Engineer: The target is a DUF3006 domain-containing protein from Oscillospiraceae, possibly a single domain of it: MPEHNGKAGFVMTMILDRFEGDYAVLEISDETGSVLYKNLPADWLPEDAAEGDVLVKAEGRYAIDSYETEKRRAAAAEKLRAVQGEA

The starting minibinder is: STPMNRLVLKYTKKLAKEARASGTKEEAAAKIREIGHMTMYLQPGMAEVSKKARDLVQRAQSELGSGESAESFNQRVGDEALAIIDEALAALQ

Predicted complex (target, then binder):
């Protein structure tokens, strides 16, 4: 169970932060708000992966979690609408 | 579009001011992190702004364990974020 440096039982969230040359930089966080960054070859990601996508690793491969990705986008849009509406 | 970019920058400017006014380094860094996340929705023409913001986030996270006071840390990272955002707002004019 504790496979991620002793953080037993925590759900890890992976977000594609940016591309730097041939590498993708992932932001990895847990429920406590701890954040670390991991670089990996960009071609390990789905061809259509974009900054802001939530990623999951399953069976040794990275994939886009479309549900969580869209959920994040919708939450961001709601925050922007709230700021816009304060006029 | 320029209206969407301006809205994102307006929101992130609010977050940068909140970071400066935070009580702890962790609170300020969380505000800075949210700025980084929101810049992911800027249009492609703002890629340099997005890169600068996310570089600031990574740096702020790495500095949380330092001996810098919360007052100093929060003002510094908030001001750095404001500088990035204000430069971007000026470029939209």
């Amino acid at each position: 169970m504790p496979e991620h440096n002793g953080k037993a039982g925590f759900v890890m969230t992976m977000i594609l932060d940016r591309f730097e040359g041939d590498y993708a930089v992932l932001e990895i966080s847990d429920e406590t708000g701890s954040v670390l960054y991991k670089n990996l070859p960009a071609d390990w990601l789905p061809e259509d992966a974009a900054e802001g996508d939530v990623l999951v690793k399953a069976e040794g491969r990275y994939a886009i979690d479309s549900y969580e990705t869209e959920k994040r986008r919708a939450a961001a849009a709601e925050k922007l609408r709230a700021v816009q509406g304060e006029a | 579009s320029t209206p969407m970019n301006r809205l994102v920058l307006k929101y992130t400017k609010k977050l940068a001011k909140e970071a400066r006014a935070s009580g702890t380094k962790e609170e300020a860094a969380a505000k800075i992190r949210e700025i980084g996340h929101m810049t992911m929705y800027l249009q492609p023409g703002m890629a340099e702004v997005s890169k600068k913001a996310r570089d600031l986030v990574q740096r702020a996270q790495s500095e949380l364990g330092s001996g810098e006071s919360a007052e100093s840390f929060n003002q510094r990272v908030g001001d750095e974020a404001l500088a990035i955002i204000d430069e971007a707002l000026a470029a939209l004019q």

Analyst: All structures and outcomes here are computed, and none is measured.

Engineer: Round 1 gives the binder glutamine in place of Leu7, phenylalanine in place of Tyr11 and glutamine in place of His37. On the target, Leu7 touches Leu80 and Gln84, Tyr11 touches Lys79, Leu80 and Val83, and His37 hydrogen-bonds to Glu27. What happens?

Analyst: This is predicted to diminish binding sharply. Phe11 keeps its contacts and Gln37 its hydrogen bond, but Gln7 loses target Leu80 and Gln37 stops resting against Glu27. Thinner packing may be responsible.

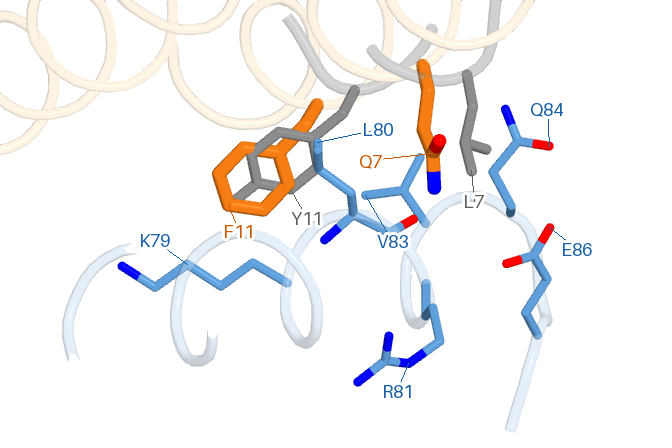
Phe11 and Gln7 near target Lys79, Leu80, Val83 and Gln84, with old side chains gray, new ones orange and target residues blue. Here and below, any dashes link polar atoms that lie close in one sampled model; some don't hold up in repeat predictions, and the text doesn't count them.

Engineer: Round 2 has arginine in place of Lys10, arginine in place of Met38 and histidine in place of Tyr41. Lys10 meets target Val83, Met38 meets Ala76 and Leu80, and Tyr41 meets Arg73 and Ala76.

Analyst: It is computed to be strongly unfavorable, with no reliable binding arrangement. Arg38 plausibly brings charge to a nonpolar patch.

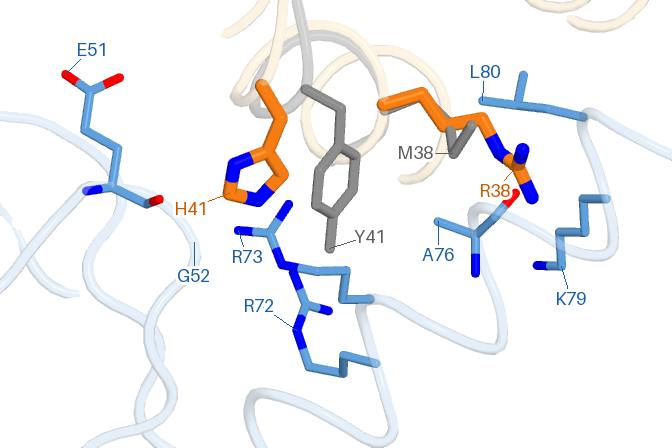
Arg38 and His41 with target Arg73, Ala76 and Leu80.

Engineer: What about arginine in place of Tyr11, alanine in place of Glu34 and histidine in place of Tyr41? Glu34 forms a salt bridge with target Lys79, which Tyr11 also touches.

Analyst: That is expected to reduce affinity greatly, and the binder's placement is uncertain. Removing an acid and adding a base near Lys79 may cause repulsion.

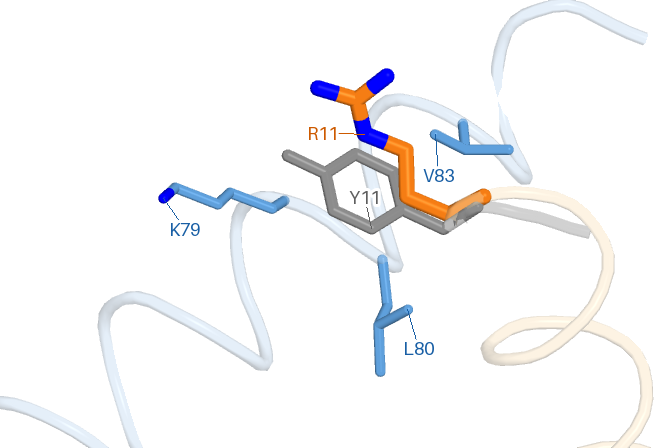
Arg11 with target Lys79, Leu80 and Val83.

Engineer: Round 4 puts lysine in place of Leu7, asparagine in place of Arg33 and aspartate in place of Tyr41. Arg33, on the second helix, pairs with target Glu27, hydrogen-bonds to Ser29 and touches Val35.

Analyst: The combination is computed to be very unfavorable, yielding no dependable complex. Asparagine is probably too short for arginine's network, and the other substitutions sacrifice nonpolar surface.

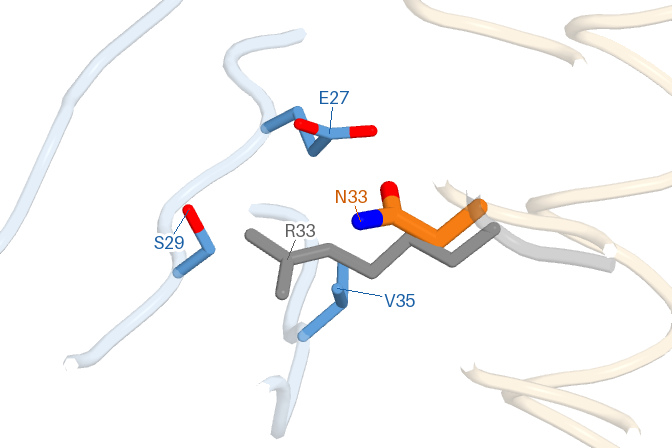
Asn33 with target Glu27, Ser29 and Val35.

Engineer: Round 5 has glutamate in place of Pro3, isoleucine in place of Met38 and glutamate in place of Gln58. Pro3 has no lasting contact, Met38 covers target Ala76 and Leu80, and Gln58 hydrogen-bonds to Arg18 and touches Tyr37.

Analyst: These are predicted to boost binding, and all carry forward as the running best. Glu58 forms a salt bridge with target Arg18, Ile38 keeps only Ala76, and binder Tyr41 gains a hydrogen bond to the Gly52 backbone. The charge pairing may help, though no substitution is isolated.

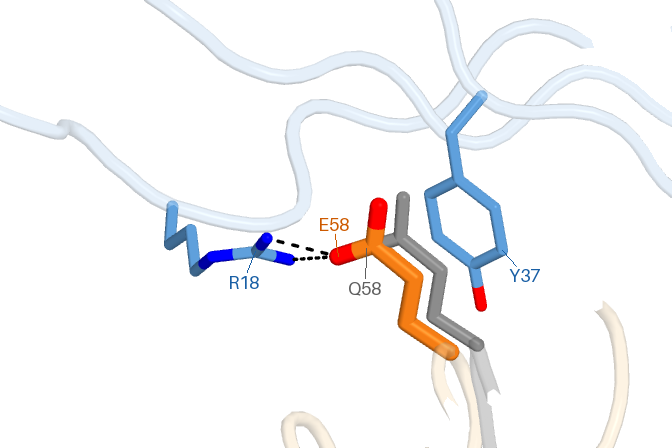
Glu58 with target Arg18 and Tyr37.

Engineer: Next come aspartate in place of Met4, asparagine in place of Arg54 and aspartate in place of Gln61. Met4 grazes target Leu80, Arg54 bonds to Glu51 and the Asp17 backbone, and Gln61 touches Val35 and Tyr37.

Analyst: Affinity is expected to drop steeply, and no trustworthy pose emerges. Losing arginine's reach and charge beside acidic target residues is a plausible cause.

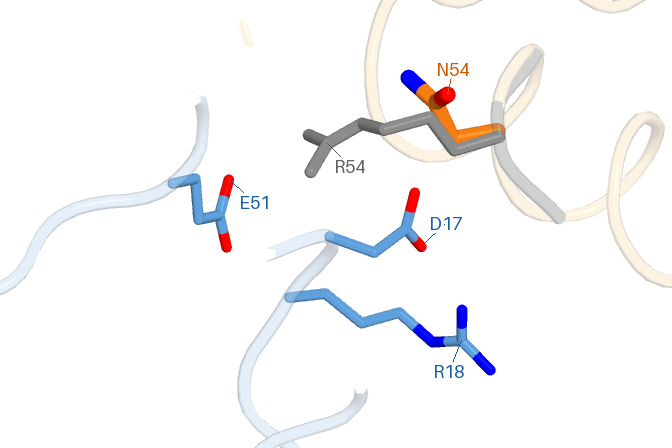
Asn54 with target Asp17, Arg18 and Glu51.

Engineer: Round 7 uses aspartate in place of Lys14, leucine in place of Met40 and lysine in place of Arg54. Lys14 brushes target Glu86, and Met40 lies against Glu51 and Gly52.

Analyst: This is predicted to diminish binding severely. Lys54 preserves arginine's contacts, but Leu40 hardly reaches its partners and Asp14 has none. Those modest changes don't explain so large a loss.

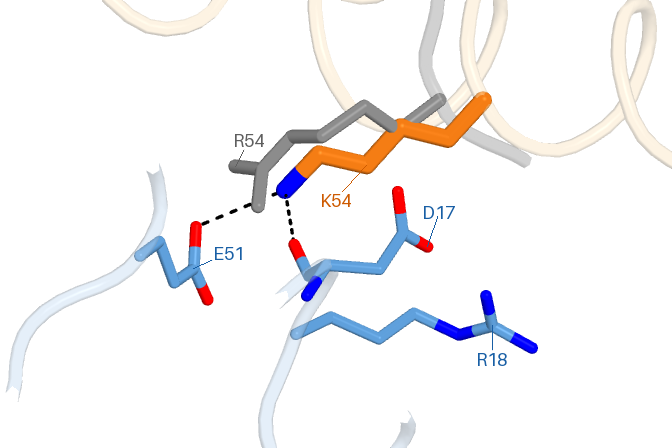
Lys54 with target Asp17, Arg18 and Glu51.

Engineer: And valine in place of Tyr11, tyrosine in place of Arg54 and valine in place of Glu58? Those residues meet target Lys79, Glu51 and Arg18, respectively.

Analyst: The set is computed to be highly unfavorable. Val11 loses Lys79, and the salt bridges to Glu51 and Arg18 vanish. Tyr54 spreads across target Asp17, Arg18, Val25 and Tyr37, which apparently cannot compensate.

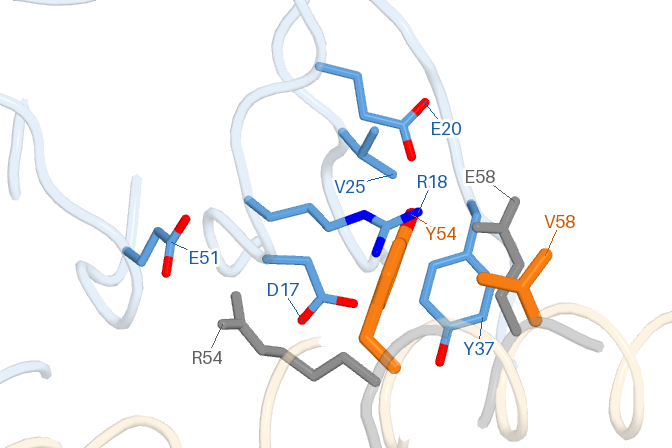
Tyr54 and Val58 with target Asp17, Arg18, Val25, Tyr37 and Glu51.

Engineer: Round 9 has phenylalanine in place of Leu42, serine in place of Ala47 and lysine in place of Arg59. Only Leu42, in a loop, steadily touches the target, at Ala76 and Leu80.

Analyst: This is expected to enhance affinity, and all join the running best. Phe42 keeps both partners, binder Tyr41 regains Ala76, and binder Gln43 hydrogen-bonds to Glu51. The larger ring may fill the nonpolar patch better, though Ser47 and Lys59 could contribute indirectly.

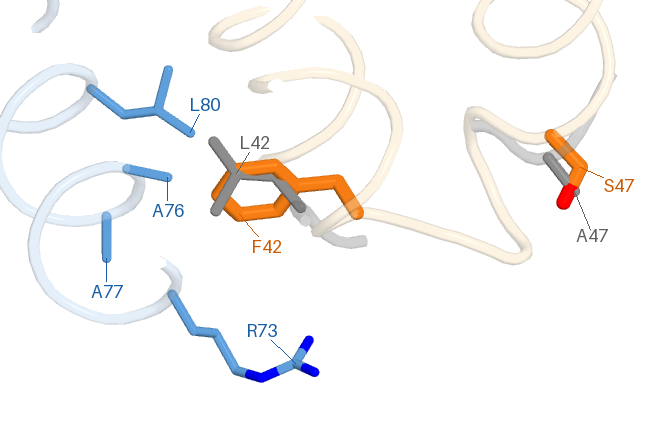
Phe42 and Ser47, with target Arg73, Ala76, Ala77 and Leu80.

Engineer: Now consider arginine in place of Tyr41, leucine in place of Arg54 and proline in place of Gln61. Tyr41 hydrogen-bonds to target Gly52 and Arg72, Arg54 pairs with Glu51, and Gln61 touches Val35.

Analyst: These are predicted to diminish binding heavily, leaving the pose unresolved. Arg41 would face target arginines, Leu54 cannot pair with an acid, and proline may distort the third helix.

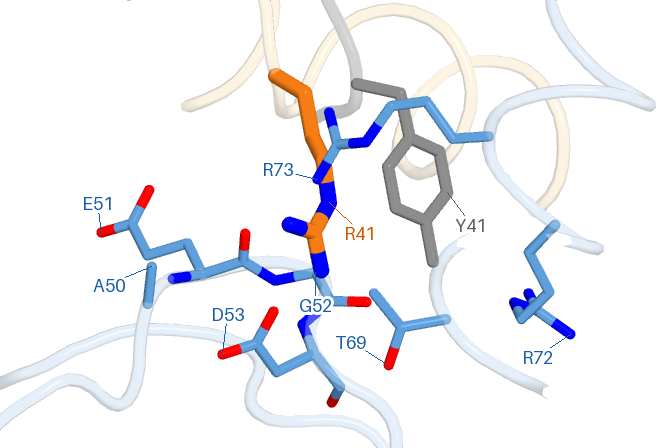
Arg41 with target Gly52, Arg72 and Arg73.

Engineer: Round 11 brings arginine in place of Ile38, methionine in place of Tyr41 and lysine in place of Gln43. Ile38 and Tyr41 share target Ala76, and Gln43 bonds to Glu51.

Analyst: That is computed to be deeply unfavorable, without a credible docking position. Methionine lacks tyrosine's hydroxyl, and Arg38 again probably suits this nonpolar spot poorly.

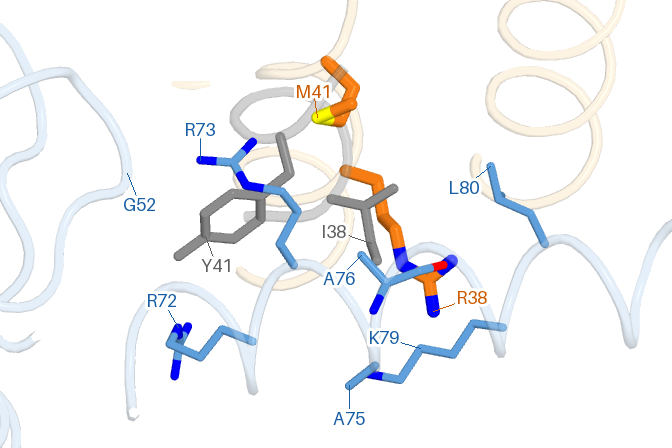
Met41 and Arg38 with target Gly52, Arg72, Ala76 and Leu80.

Engineer: How about threonine in place of Leu7, methionine in place of Arg33 and aspartate in place of Glu34? They currently engage target Gln84, Glu27 and Lys79, respectively.

Analyst: They are expected to reduce affinity. Thr7 keeps Gln84, and Met33 still touches Glu27 and Val35 but loses the salt bridge and the Ser29 bond. Asp34 misses Lys79, suggesting that length matters as well as charge.

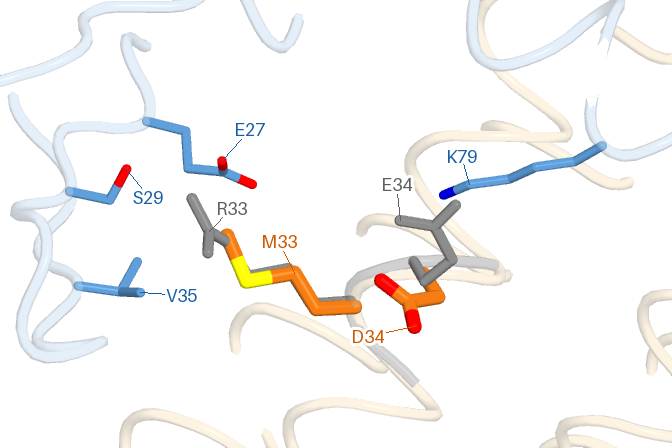
Met33 and Asp34 with target Glu27, Ser29, Val35 and Lys79.

Engineer: Round 13 has phenylalanine in place of Ile38, leucine in place of Phe42 and glutamine in place of Glu58. Ile38 and Phe42 share target Ala76, and Glu58 pairs with Arg18.

Analyst: A large reduction in affinity is expected. Phe38 reaches Ala76, Lys79 and Leu80, but Leu42 disengages, Gln58 loses Arg18, and binder Arg33 leaves Glu27 and Ser29. The bulky ring may shift the whole binder.

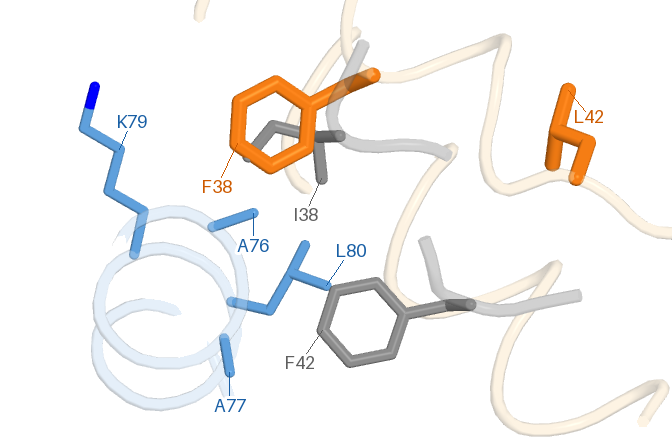
Phe38 and Leu42 with target Ala76, Ala77, Lys79 and Leu80.

Engineer: What of valine in place of Met40, tyrosine in place of Phe42 and alanine in place of Glu58? Met40 touches target Glu51 and Gly52, Phe42 touches Ala76 and Leu80, and Glu58 meets Arg18 and Tyr37.

Analyst: This is computed to be roughly neutral, so the running best stays. Val40 keeps its partners, Tyr42 keeps Leu80 and Ala58 keeps Tyr37. Binder Asp55 takes over the salt bridge with Arg18, perhaps offsetting the lost glutamate.

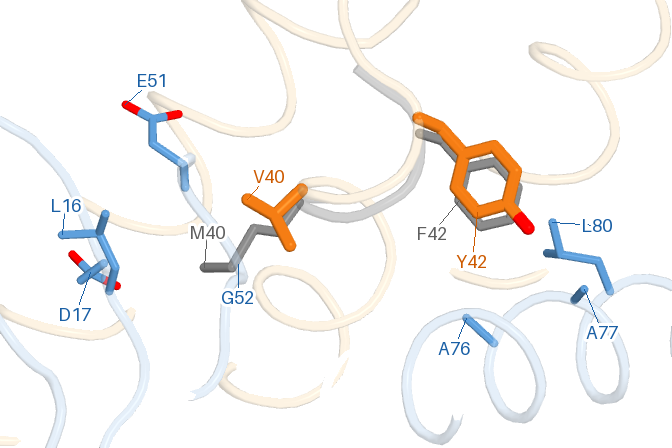
Val40 and Tyr42 with target Glu51, Gly52, Ala76 and Leu80.

Engineer: Round 15 puts phenylalanine in place of Val8, glutamine in place of His37 and alanine in place of Gln61. Val8 touches target Leu80, His37 hydrogen-bonds to Glu27 and Arg72, and Gln61 touches Val35.

Analyst: It is predicted to diminish binding drastically, with no convincing pose. Phe8 may crowd Leu80, and glutamine may substitute poorly for histidine's ring.

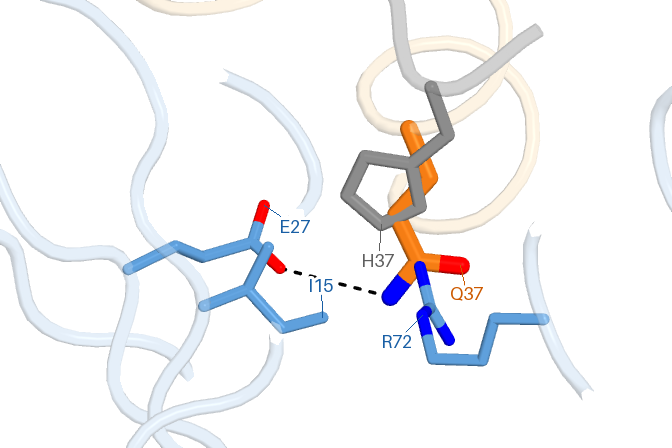
Gln37 with target Ile15, Glu27 and Arg72.

Engineer: Then there are serine in place of Val8, arginine in place of Lys10 and methionine in place of Tyr41. Val8 meets target Leu80, Lys10 bonds to the Val83 backbone, and Tyr41 bridges Gly52 and Arg72.

Analyst: The result is computed to be unfavorable. Ser8 only skims Leu80, Arg10 has no steady partner, and Met41 loses Gly52, though it touches Arg72 and its backbone bonds to Arg73. Both packing and polar anchoring seem to suffer.

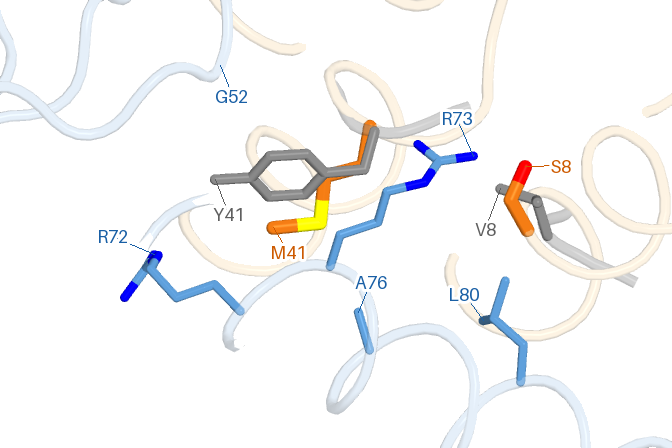
Met41 and Ser8 with target Gly52, Arg72, Arg73 and Leu80.

Engineer: Round 17 has lysine in place of Glu34, leucine in place of Met40 and serine in place of Val57. Glu34 pairs with target Lys79, Met40 touches Glu51 and Gly52, and Val57 grazes Glu27 and Tyr37.

Analyst: This is expected to reduce affinity greatly. Leu40 keeps its partners and Ser57 grazes Tyr37, but Lys34 loses Lys79, probably through repulsion. Binder Lys14 and Gln43 also lose their bonds to Glu86 and Glu51.

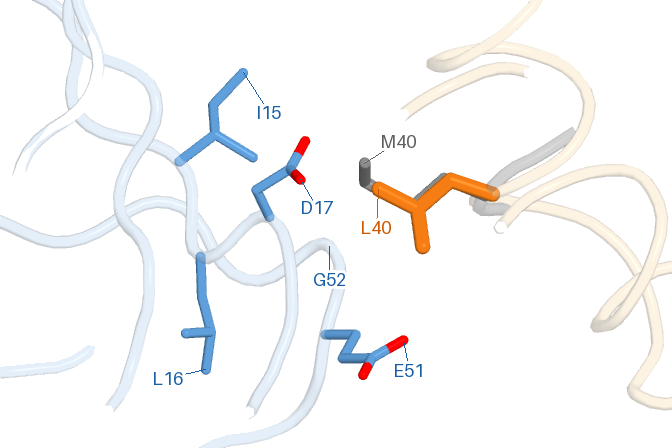
Leu40 with target Asp17, Glu51 and Gly52.

Engineer: Which design is best overall, and what does this target want?

Analyst: The round 9 design, carrying Glu3, Ile38, Phe42, Ser47, Glu58 and Lys59, has the best predicted binding and a confidently modelled interface: STEMNRLVLKYTKKLAKEARASGTKEEAAAKIREIGHITMYFQPGMSEVSKKARDLVEKAQSELGSGESAESFNQRVGDEALAIIDEALAALQ

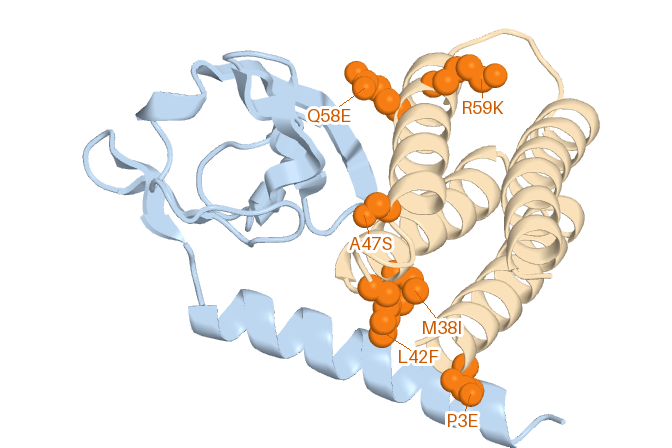
The final complex, with the target pale blue, the binder pale orange and side chains differing from the start as orange spheres.

Analyst: Because substitutions come in groups, individual preferences are inferences. The predictions favor nonpolar cover for target Ala76, Leu80 and Val83, from binder Val8, Tyr11, Ile38 and Phe42. They favor Tyr41, whose ring packs while its hydroxyl can hydrogen-bond, and His37 between target Glu27 and Arg72.

They also favor long, complementary charges: binder Arg33 for target Glu27, Glu34 for Lys79, and Arg54 for Glu51. Target Arg18 appears to accept an acid from either binder position 58 or 55.

They argue against replacing binder Tyr41 or Arg54, shortening the side chains at 33 and 34, arginine or phenylalanine at 38, leucine at 40, and positive charge facing target Lys79.